# Tuning a minibinder against an ACT domain-containing protein

Target, an ACT domain-containing protein from Planctomycetota (possibly a single domain of it): MQSCPPQTARSHEEPFALQFSIFMPNRVGQFCDLLGSLNQNDIDLLGVSVVDSTDWAVLRIIGSDPGRTREVLRRGSHDFTESEVLLVELDQSETLQLACQCLLQAEINVHFAYALTIQNHNHPVIALHVDDNTLACQILTRHDFALLGQEDLADPGKDNDK

Starting binder, 77 residues: DLFFEKKIDEFIEFLRKSGLLSENFESLFQKAKKGSKEFGKLVFDEFLITNQPKDPKKKEELEKEFEKVVKEVFENQ

The predicted pose of the binder on its target:
Amino acid sequence: MQSCPPQTARSHEEPFALQFSIFMPNRVGQFCDLLGSLNQNDIDLLGVSVVDSTDWAVLRIIGSDPGRTREVLRRGSHDFTESEVLLVELDQSETLQLACQCLLQAEINVHFAYALTIQNHNHPVIALHVDDNTLACQILTRHDFALLGQEDLADPGKDNDK
Amino acid sequence: DLFFEKKIDEFIEFLRKSGLLSENFESLFQKAKKGSKEFGKLVFDEFLITNQPKDPKKKEELEKEFEKVVKEVFENQ
């Protein structure tokens, strides 16, 4: 049953992206140095969100290459953890609100959201962290929301030419 | 502080018995025992946010245990 425009996601079995949560001192240069390390290792930073505190911060990132990101973080002796997030393509201004309503009806909480730095087919992409990724994926897919997975981030559908 | 470390150990054991403890977070919780309360609070908050159980009963139990740790360990400053 397809009542929306064709989806750009590969399949609902691969609709998650890997987020790294990095615990670092909240000191001048620490964030910039990490970004430099990612860039030097050909890792594109596709999403970032910061939870700030007095002397510490949690940096949440989505990179283009999770395996390489993990290696960079380990070699730098960073404290980090990994989690999966949903990526929702926002094809209209109401899409995020509608997606959240679907999740609410299933009693799935959305704990945080942030925009990615890339677009898919000229639509913004939002990372969502929810209580139950598998159920959320099933619900959103059945309501014809476009979901992206990690593989979609390596080759996003965007306008390459102006 | 042995009290601080004991409470974190009790929470780690709760998570392990409930099947909610990943290797990355176990390492972070162990570091939280030796770090500042600020660092520990960030680890605990990120865990709660990113590791919500699917089972509503486990979710409620986790939230109750989390609130207890917050009150006993992090709000006693």
């Amino acid at each position: 049953m397809q009542s929306c425009p064709p989806q750009t996601a590969r399949s609902h079995e691969e609709p998650f992206a890997l987020q790294f949560s990095i615990f670092m001192p909240n000191r001048v240069g620490q964030f910039c140095d990490l970004l430099g390390s990612l860039n030097q290792n050909d890792i594109d930073l596709l999403g970032v969100s910061v939870v700030d505190s007095t002397d510490w911060a949690v940096l949440r990132i989505i990179g283009s290459d999770p395996g390489r990101t993990r290696e960079v973080l380990r070699r730098g002796s960073h404290d980090f953890t990994e989690s999966e997030v949903l990526l929702v393509e926002l094809d209209q201004s109401e899409t995020l609100q509608l997606a959240c309503q679907c999740l609410l009806q299933a009693e799935i909480n959305v704990h945080f959201a942030y925009a990615l730095t890339i677009q898919n087919h000229n639509h913004p992409v939002i990372a969502l962290h929810v209580d139950d990724n598998t159920l959320a994926c099933q619900i959103l897919t059945r309501h014809d929301f476009a979901l992206l997975g990690q593989e979609d981030l390596a080759d996003p559908g965007k306008d390459n030419d102006k | 502080d042995l009290f601080f470390e004991k409470k974190i150990d009790e929470f780690i054991e709760f998570l392990r018995k409930s099947g909610l403890l990943s290797e990355n977070f176990e390492s972070l919780f162990q570091k939280a025992k030796k770090g500042s309360k600020e660092f520990g609070k960030l680890v605990f908050d990120e865990f709660l946010i990113t590791n919500q159980p699917k089972d509503p009963k486990k979710k409620e139990e986790l939230e109750k245990e989390f609130e207890k740790v917050v009150k006993e360990v992090f709000e006693n400053q």

The site is mostly β-strand and loop. Binder helices 2 and 3 lie against target Phe23 and Trp56, and helix 3 continues past target Arg60 to His111 and Phe112. The following loop and helix 4 reach target Asp131 and Asp132.

All structures and outcomes here are model predictions, with no experimental testing behind them. Each mutant is built on, and compared with, the best design so far: the incumbent.

## Gly35→Glu

Binder Gly35, in helix 2, makes no steady contact with the target. The mutant's affinity is estimated to be higher than the starting design's, so it becomes the incumbent. Glu35 packs against target Trp56, as binder Lys31 now does, while binder Glu38 loses that packing. A side chain here probably helps cover the indole ring.

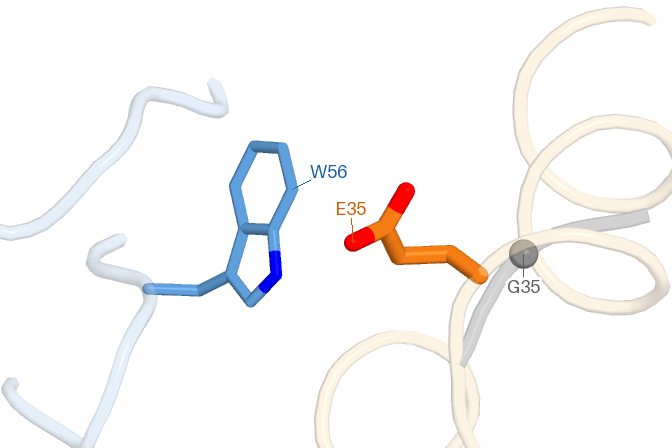
Gly35→Glu beside target Trp56, with the old side chain gray, the new one orange and target residues blue. Dashes in these pictures mark polar contacts in a single prediction; the text goes by what most predictions agree on, which may be fewer bonds.

## Leu42→Glu + Ile49→Met

Both positions are in binder helix 3. Leu42 touches target Ser53, Trp56 and Val58, and Ile49 touches target His111 and Phe112. In this model, the pair appears to weaken binding. Glu42 hydrogen-bonds to Ser53 but leaves Trp56, and Met49 loses His111. A carboxylate against target Phe23 and Val58 may be costly, though either substitution could be responsible.

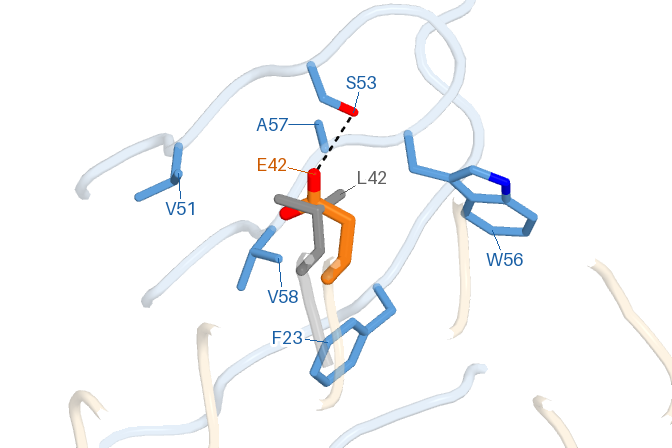
Leu42→Glu among target Phe23, Ser53, Trp56 and Val58.

## Lys59→Pro

Binder Lys59, in helix 4, forms a salt bridge with target Asp131. Putting proline there loosens the predicted grip. Pro59 has no steady target contact, so the missing charge pair is a likely cause, and proline may also disturb the helix.

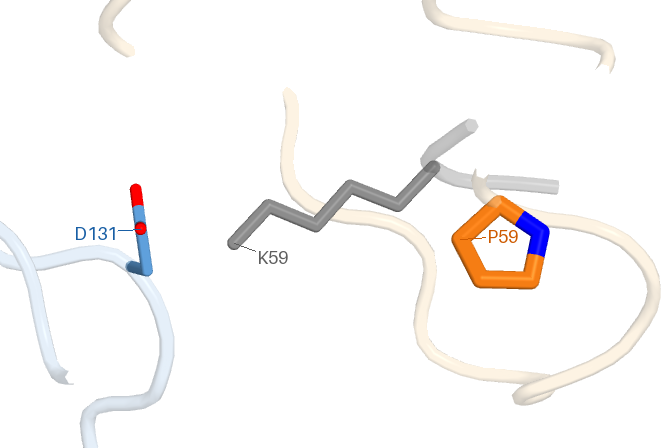
Lys59→Pro near target Asp131.

## Phe39→Ile

Binder Phe39, in helix 3, rests against target Phe23 and Trp56. Estimated affinity falls below the incumbent's. Ile39 touches both rings, but a branched aliphatic group probably fits them less well than a flat aromatic one. Binder Lys31 also loses contact with Trp56.

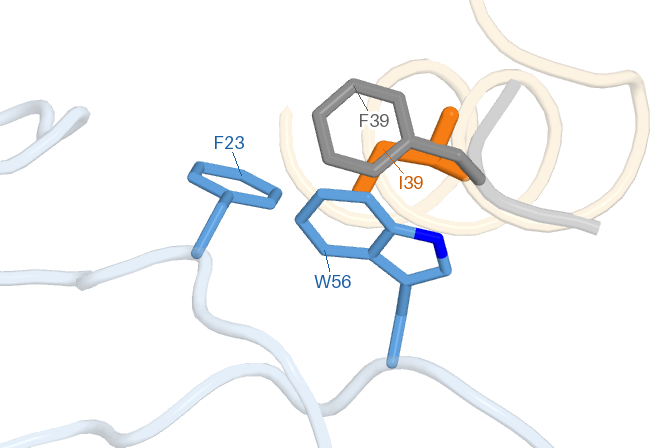
Phe39→Ile with target Phe23 and Trp56.

## Phe39→Thr

This time threonine replaces the binder ring that contacts target Phe23 and Trp56. The model makes this a far worse binder and cannot place it reliably. Small and polar, threonine presumably leaves the aromatic patch poorly filled.

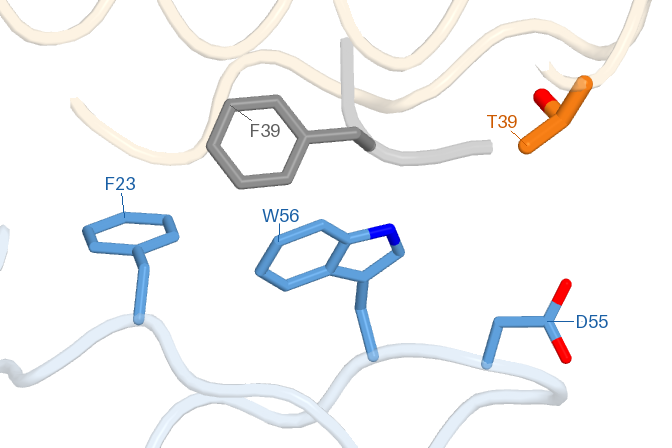
Phe39→Thr laid onto the incumbent's pose, with target Phe23, Asp55 and Trp56.

## Glu35→Ile

Binder Glu35 lies against target Trp56. Swapping in isoleucine leaves the computed grip about the same, and glutamate stays. Ile35 also packs against Trp56, suggesting that covering the ring matters more than carrying a charge.

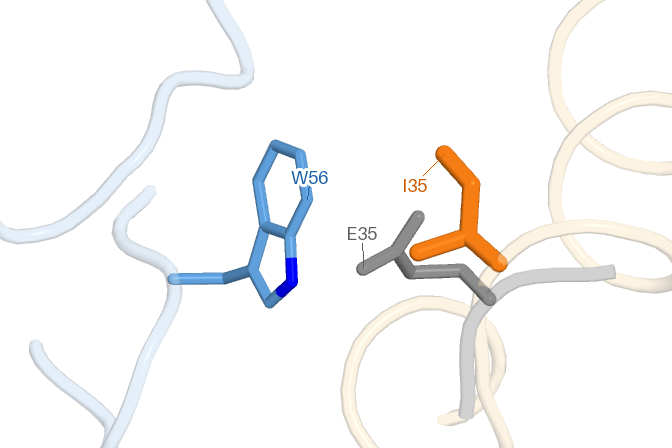
Glu35→Ile beside target Trp56.

## Asn24→Ser + Glu35→Pro + Phe39→Met + Glu46→Phe

Binder Asn24 hydrogen-bonds to the backbone of target Phe80, while binder Glu35 and Phe39 both touch target Trp56. Binder Glu46, in helix 3, hydrogen-bonds to target Ser21 and pairs with target Arg60. Predicted affinity is far lower, and no dependable pose emerges. Losing Glu46's polar interactions or putting proline in helix 2 could each hurt, but the four substitutions cannot be separated.

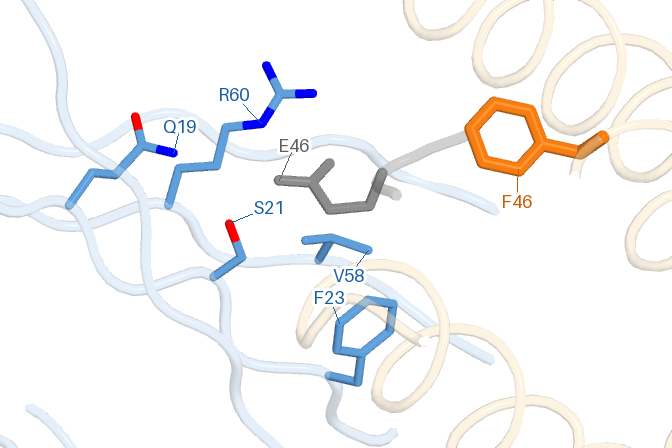
Glu46→Phe laid onto the incumbent's pose, with target Ser21, Phe23, Val58 and Arg60.

## Ile49→Ala

Binder Ile49 packs against target His111 and Phe112, and its backbone hydrogen-bonds to target His129. Alanine appears to improve binding in the model, and this mutant takes over as incumbent. Ala49 keeps all those contacts, while binder Thr50 gains Phe112 and binder Gln52 gains His111. The end of helix 3 may be seating more snugly.

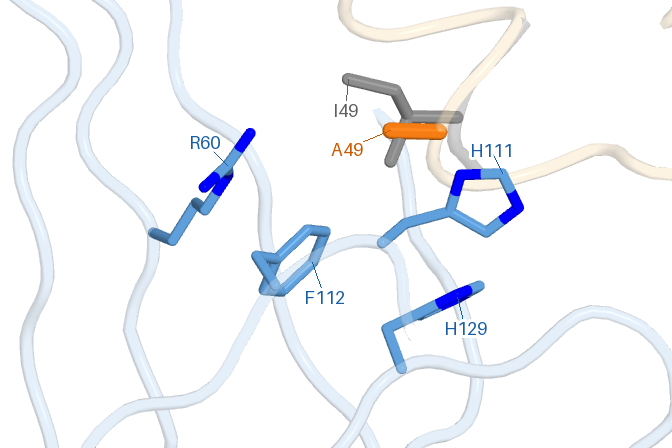
Ile49→Ala with target His111, Phe112 and His129.

## Leu28→Phe + Glu35→Leu + Leu42→Val + Glu46→Lys

Binder Leu28, in helix 2, touches target Phe23 and Asp79. Binder Glu35 and Leu42 contact target Trp56, and binder Glu46 pairs with target Arg60. Together the substitutions greatly loosen the predicted grip, leaving the pose uncertain. Lysine facing Arg60 would turn attraction into repulsion, although altered hydrophobic packing could contribute too.

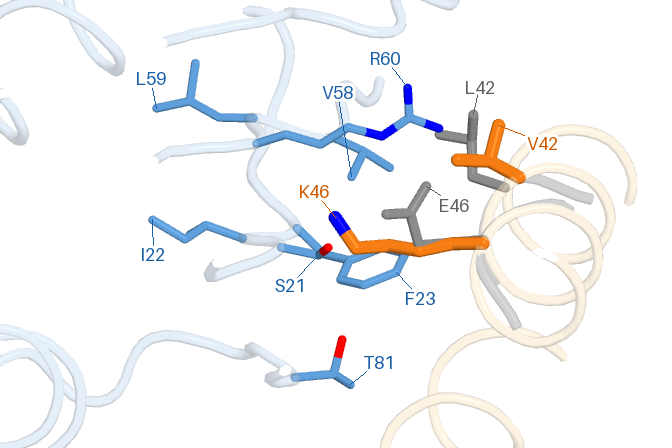
Leu42→Val + Glu46→Lys laid onto the incumbent's pose, with target Ser21, Phe23, Val58 and Arg60.

## Thr50→Ser

Binder Thr50, at the end of helix 3, packs against target Ser83, Phe112 and His129. The serine mutant's affinity is estimated to be lower. Ser50 only grazes Ser83 and His129, so threonine's methyl group seems to supply useful packing.

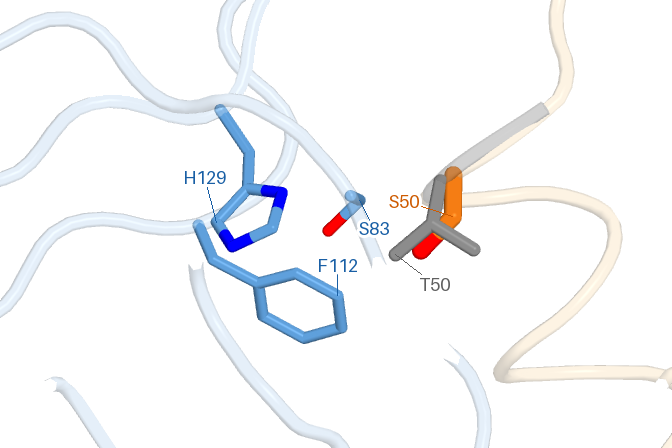
Thr50→Ser with target Ser83, Phe112 and His129.

## Lys31→His + Glu35→Lys + Phe39→Met + Ala49→Asn

Binder Lys31, in helix 2, forms a salt bridge with target Asp79. Binder Glu35 and Phe39 touch target Trp56, with Phe39 also on Phe23, and binder Ala49 meets target His111 and Phe112. Modelled binding gets worse. His31 trades the salt bridge for a hydrogen bond, Met39 loses Phe23, and Asn49 loses the backbone bond to target His129, while Lys35 still covers Trp56. Any of those losses might matter.

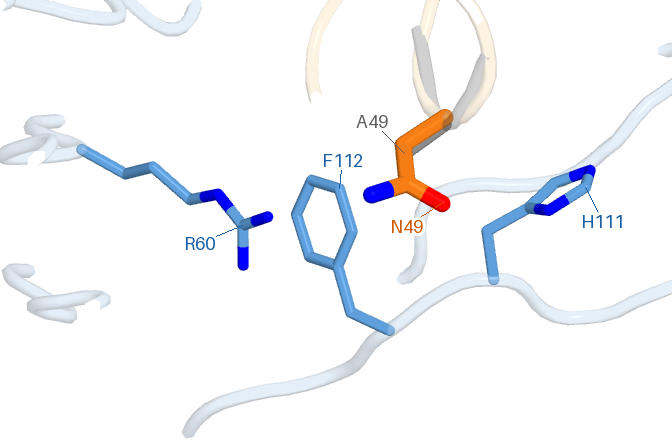
Ala49→Asn with target Arg60, His111 and Phe112.

## Phe25→Ile + Lys59→Ser

Binder Phe25, in helix 2, sits on target Thr81, and binder Lys59 pairs with target Asp131. Changing both weakens the computed grip. Ile25 still reaches Thr81, but Ser59 makes no steady contact. That fits the proline result at 59, without clearing Ile25 of blame.

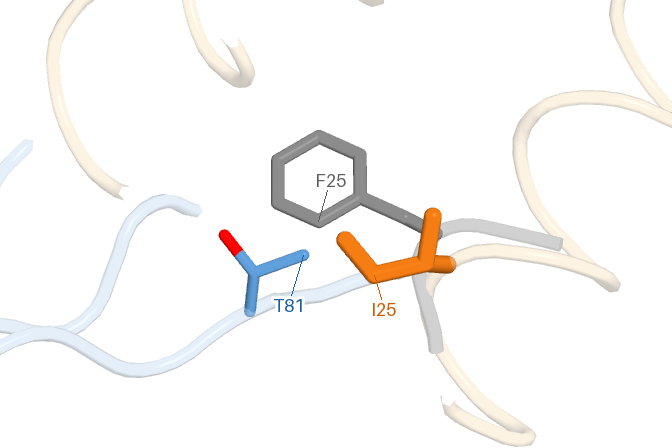
Phe25→Ile beside target Thr81.

## Glu35→Gly + Glu38→Asp + Ala49→Ile + Lys54→Phe

Binder Glu35 and Ala49 touch target Trp56 and His111, respectively. Binder Glu38, in helix 3, hydrogen-bonds to target Ser53 and the backbone of target Thr54, Asp55 and Trp56. Lys54, in the binder loop, hydrogen-bonds to target Thr134. Estimated affinity drops far below the incumbent's.

Asp38 keeps its hydrogen bonds but packs less, Phe54 loses Thr134, Gly35 leaves Trp56, and Ile49 misses His111. Reversing both earlier gains probably accounts for part of the drop.

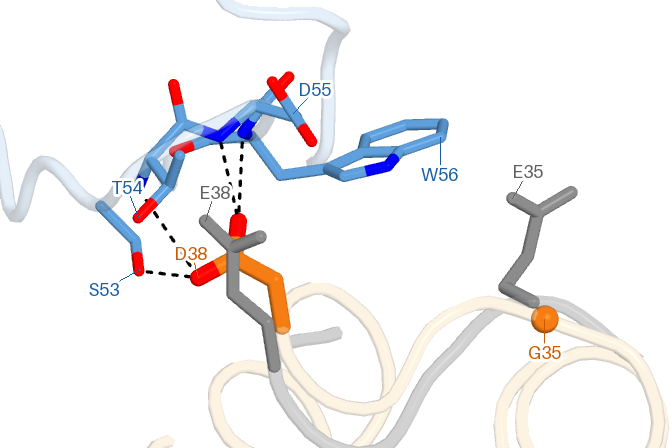
Glu38→Asp + Glu35→Gly with target Ser53, Thr54, Asp55 and Trp56.

## Leu42→Phe

Binder Leu42 nestles against target Ser53, Trp56, Ala57 and Val58. In this model, phenylalanine leaves the binder worse off. Phe42 reaches further, adding target Phe23, Val51 and Asp52, but binder Glu38 loses its hydrogen bond to the Trp56 backbone and its packing against target Thr54. The ring may crowd that loop, so more contact need not mean a better fit.

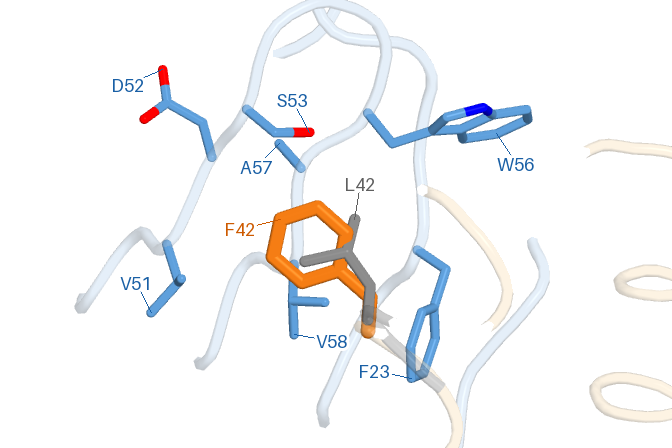
Leu42→Phe among target Phe23, Val51, Ser53, Trp56 and Val58.

## Glu46→Ile + Lys59→Met

Binder Glu46 bonds to target Ser21 and Arg60, and binder Lys59 to target Asp131. The double substitution sharply loosens the predicted grip. Ile46 retains only packing against target Phe23 and Val58, and Met59 has no steady partner. Hydrophobic contact apparently cannot make up for the lost salt bridges and hydrogen bond.

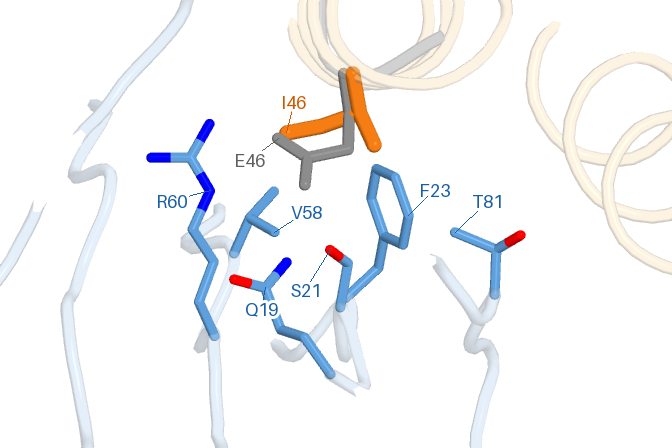
Glu46→Ile with target Ser21, Phe23, Val58 and Arg60.

## Leu48→Tyr + Asn51→Ser

Binder Leu48, in helix 3, only brushes target His111, and Asn51, in the following loop, has no steady target contact. Affinity is estimated to rise, making this the new incumbent. Tyr48 packs against His111, while Ser51 still has no partner. The ring contact is the more visible explanation, but an effect of serine on the loop remains possible.

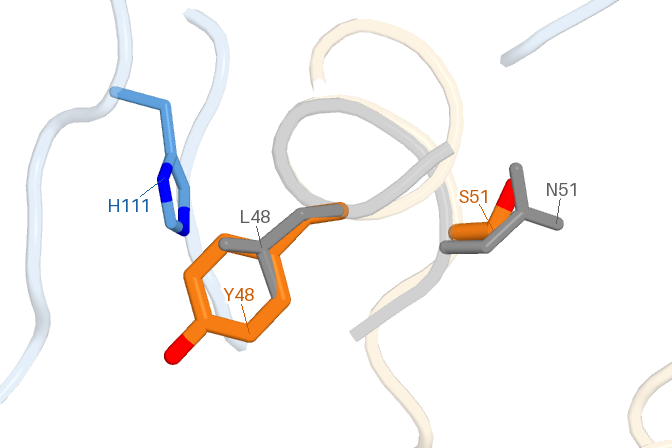
Leu48→Tyr + Asn51→Ser near target His111.

## Asn24→Ala + Phe25→Tyr + Pro56→Lys + Lys59→Arg

In binder helix 2, Asn24 hydrogen-bonds to the backbone of target Phe80, and Phe25 sits on target Thr81. In helix 4, Pro56 has no steady target contact and Lys59 pairs with target Asp131. The model favors this mutant over the incumbent, and all four substitutions carry forward.

Ala24 gives up its hydrogen bond, but Tyr25 gains one to Thr81. Lys56 adds a salt bridge to target Glu107, and Arg59 preserves the one to Asp131. The new polar pairings plausibly help, though none is tested alone.

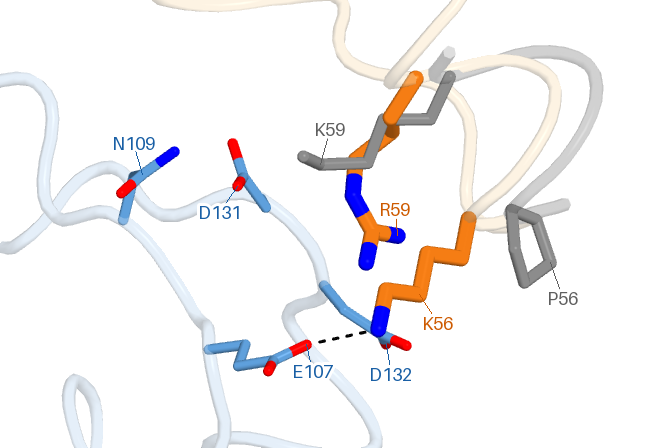
Lys59→Arg + Pro56→Lys with target Glu107, Asp131 and Asp132.

## Ala49→Tyr

Binder Ala49 touches target His111 and Phe112. Tyrosine leaves the predicted grip essentially unchanged, so alanine stays. Tyr49 contacts both residues, while binder Tyr48 loses His111, perhaps offsetting any gain. Small size alone therefore seems not to explain alanine's earlier advantage over isoleucine.

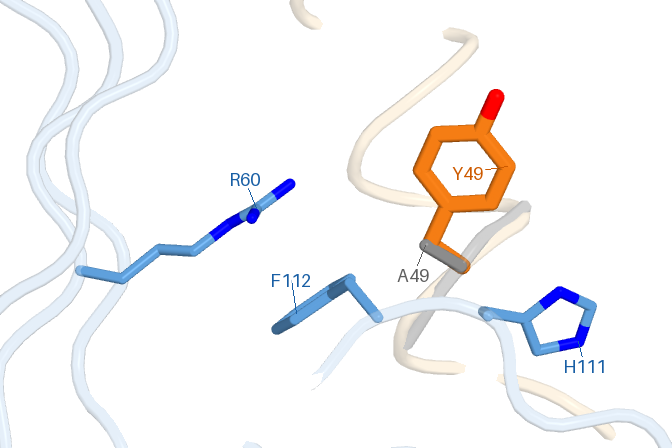
Ala49→Tyr with target Arg60, His111 and Phe112.

## The resulting design and the target's preferences

The best design carries Asn24→Ala + Phe25→Tyr + Gly35→Glu + Leu48→Tyr + Ile49→Ala + Asn51→Ser + Pro56→Lys + Lys59→Arg. It is predicted to bind far better than the start, with a confidently modelled interface.

Final sequence: DLFFEKKIDEFIEFLRKSGLLSEAYESLFQKAKKESKEFGKLVFDEFYATSQPKDKKKREELEKEFEKVVKEVFENQ

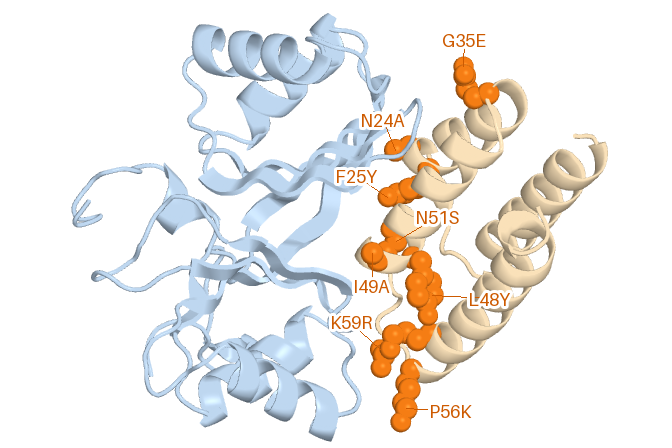
The whole final complex, with the target pale blue, the binder pale orange and side chains that differ from the start as orange spheres.

The predictions favor a fitted hydrophobic center around target Phe23, Trp56 and Val58: phenylalanine at binder position 39, leucine at 42, and a side chain such as glutamate or isoleucine at 35. Near target His111 and Phe112, they favor threonine at binder 50 and accept alanine or tyrosine at 49.

Around that center, they favor complementary charges, with binder Glu46 facing target Arg60 and lysine or arginine at binder 59 facing target Asp131. The best design also keeps binder Glu38 on the target's Ser53–Trp56 segment and binder Lys31 on target Asp79. Support for these two, for Glu46, and for binder Tyr25, Tyr48 and Lys56 comes only from contacts and combined substitutions.

The predictions argue against isoleucine or threonine at binder 39, a bulky ring at 42, trimming Thr50 to serine, and giving up the salt bridges at 46 and 59.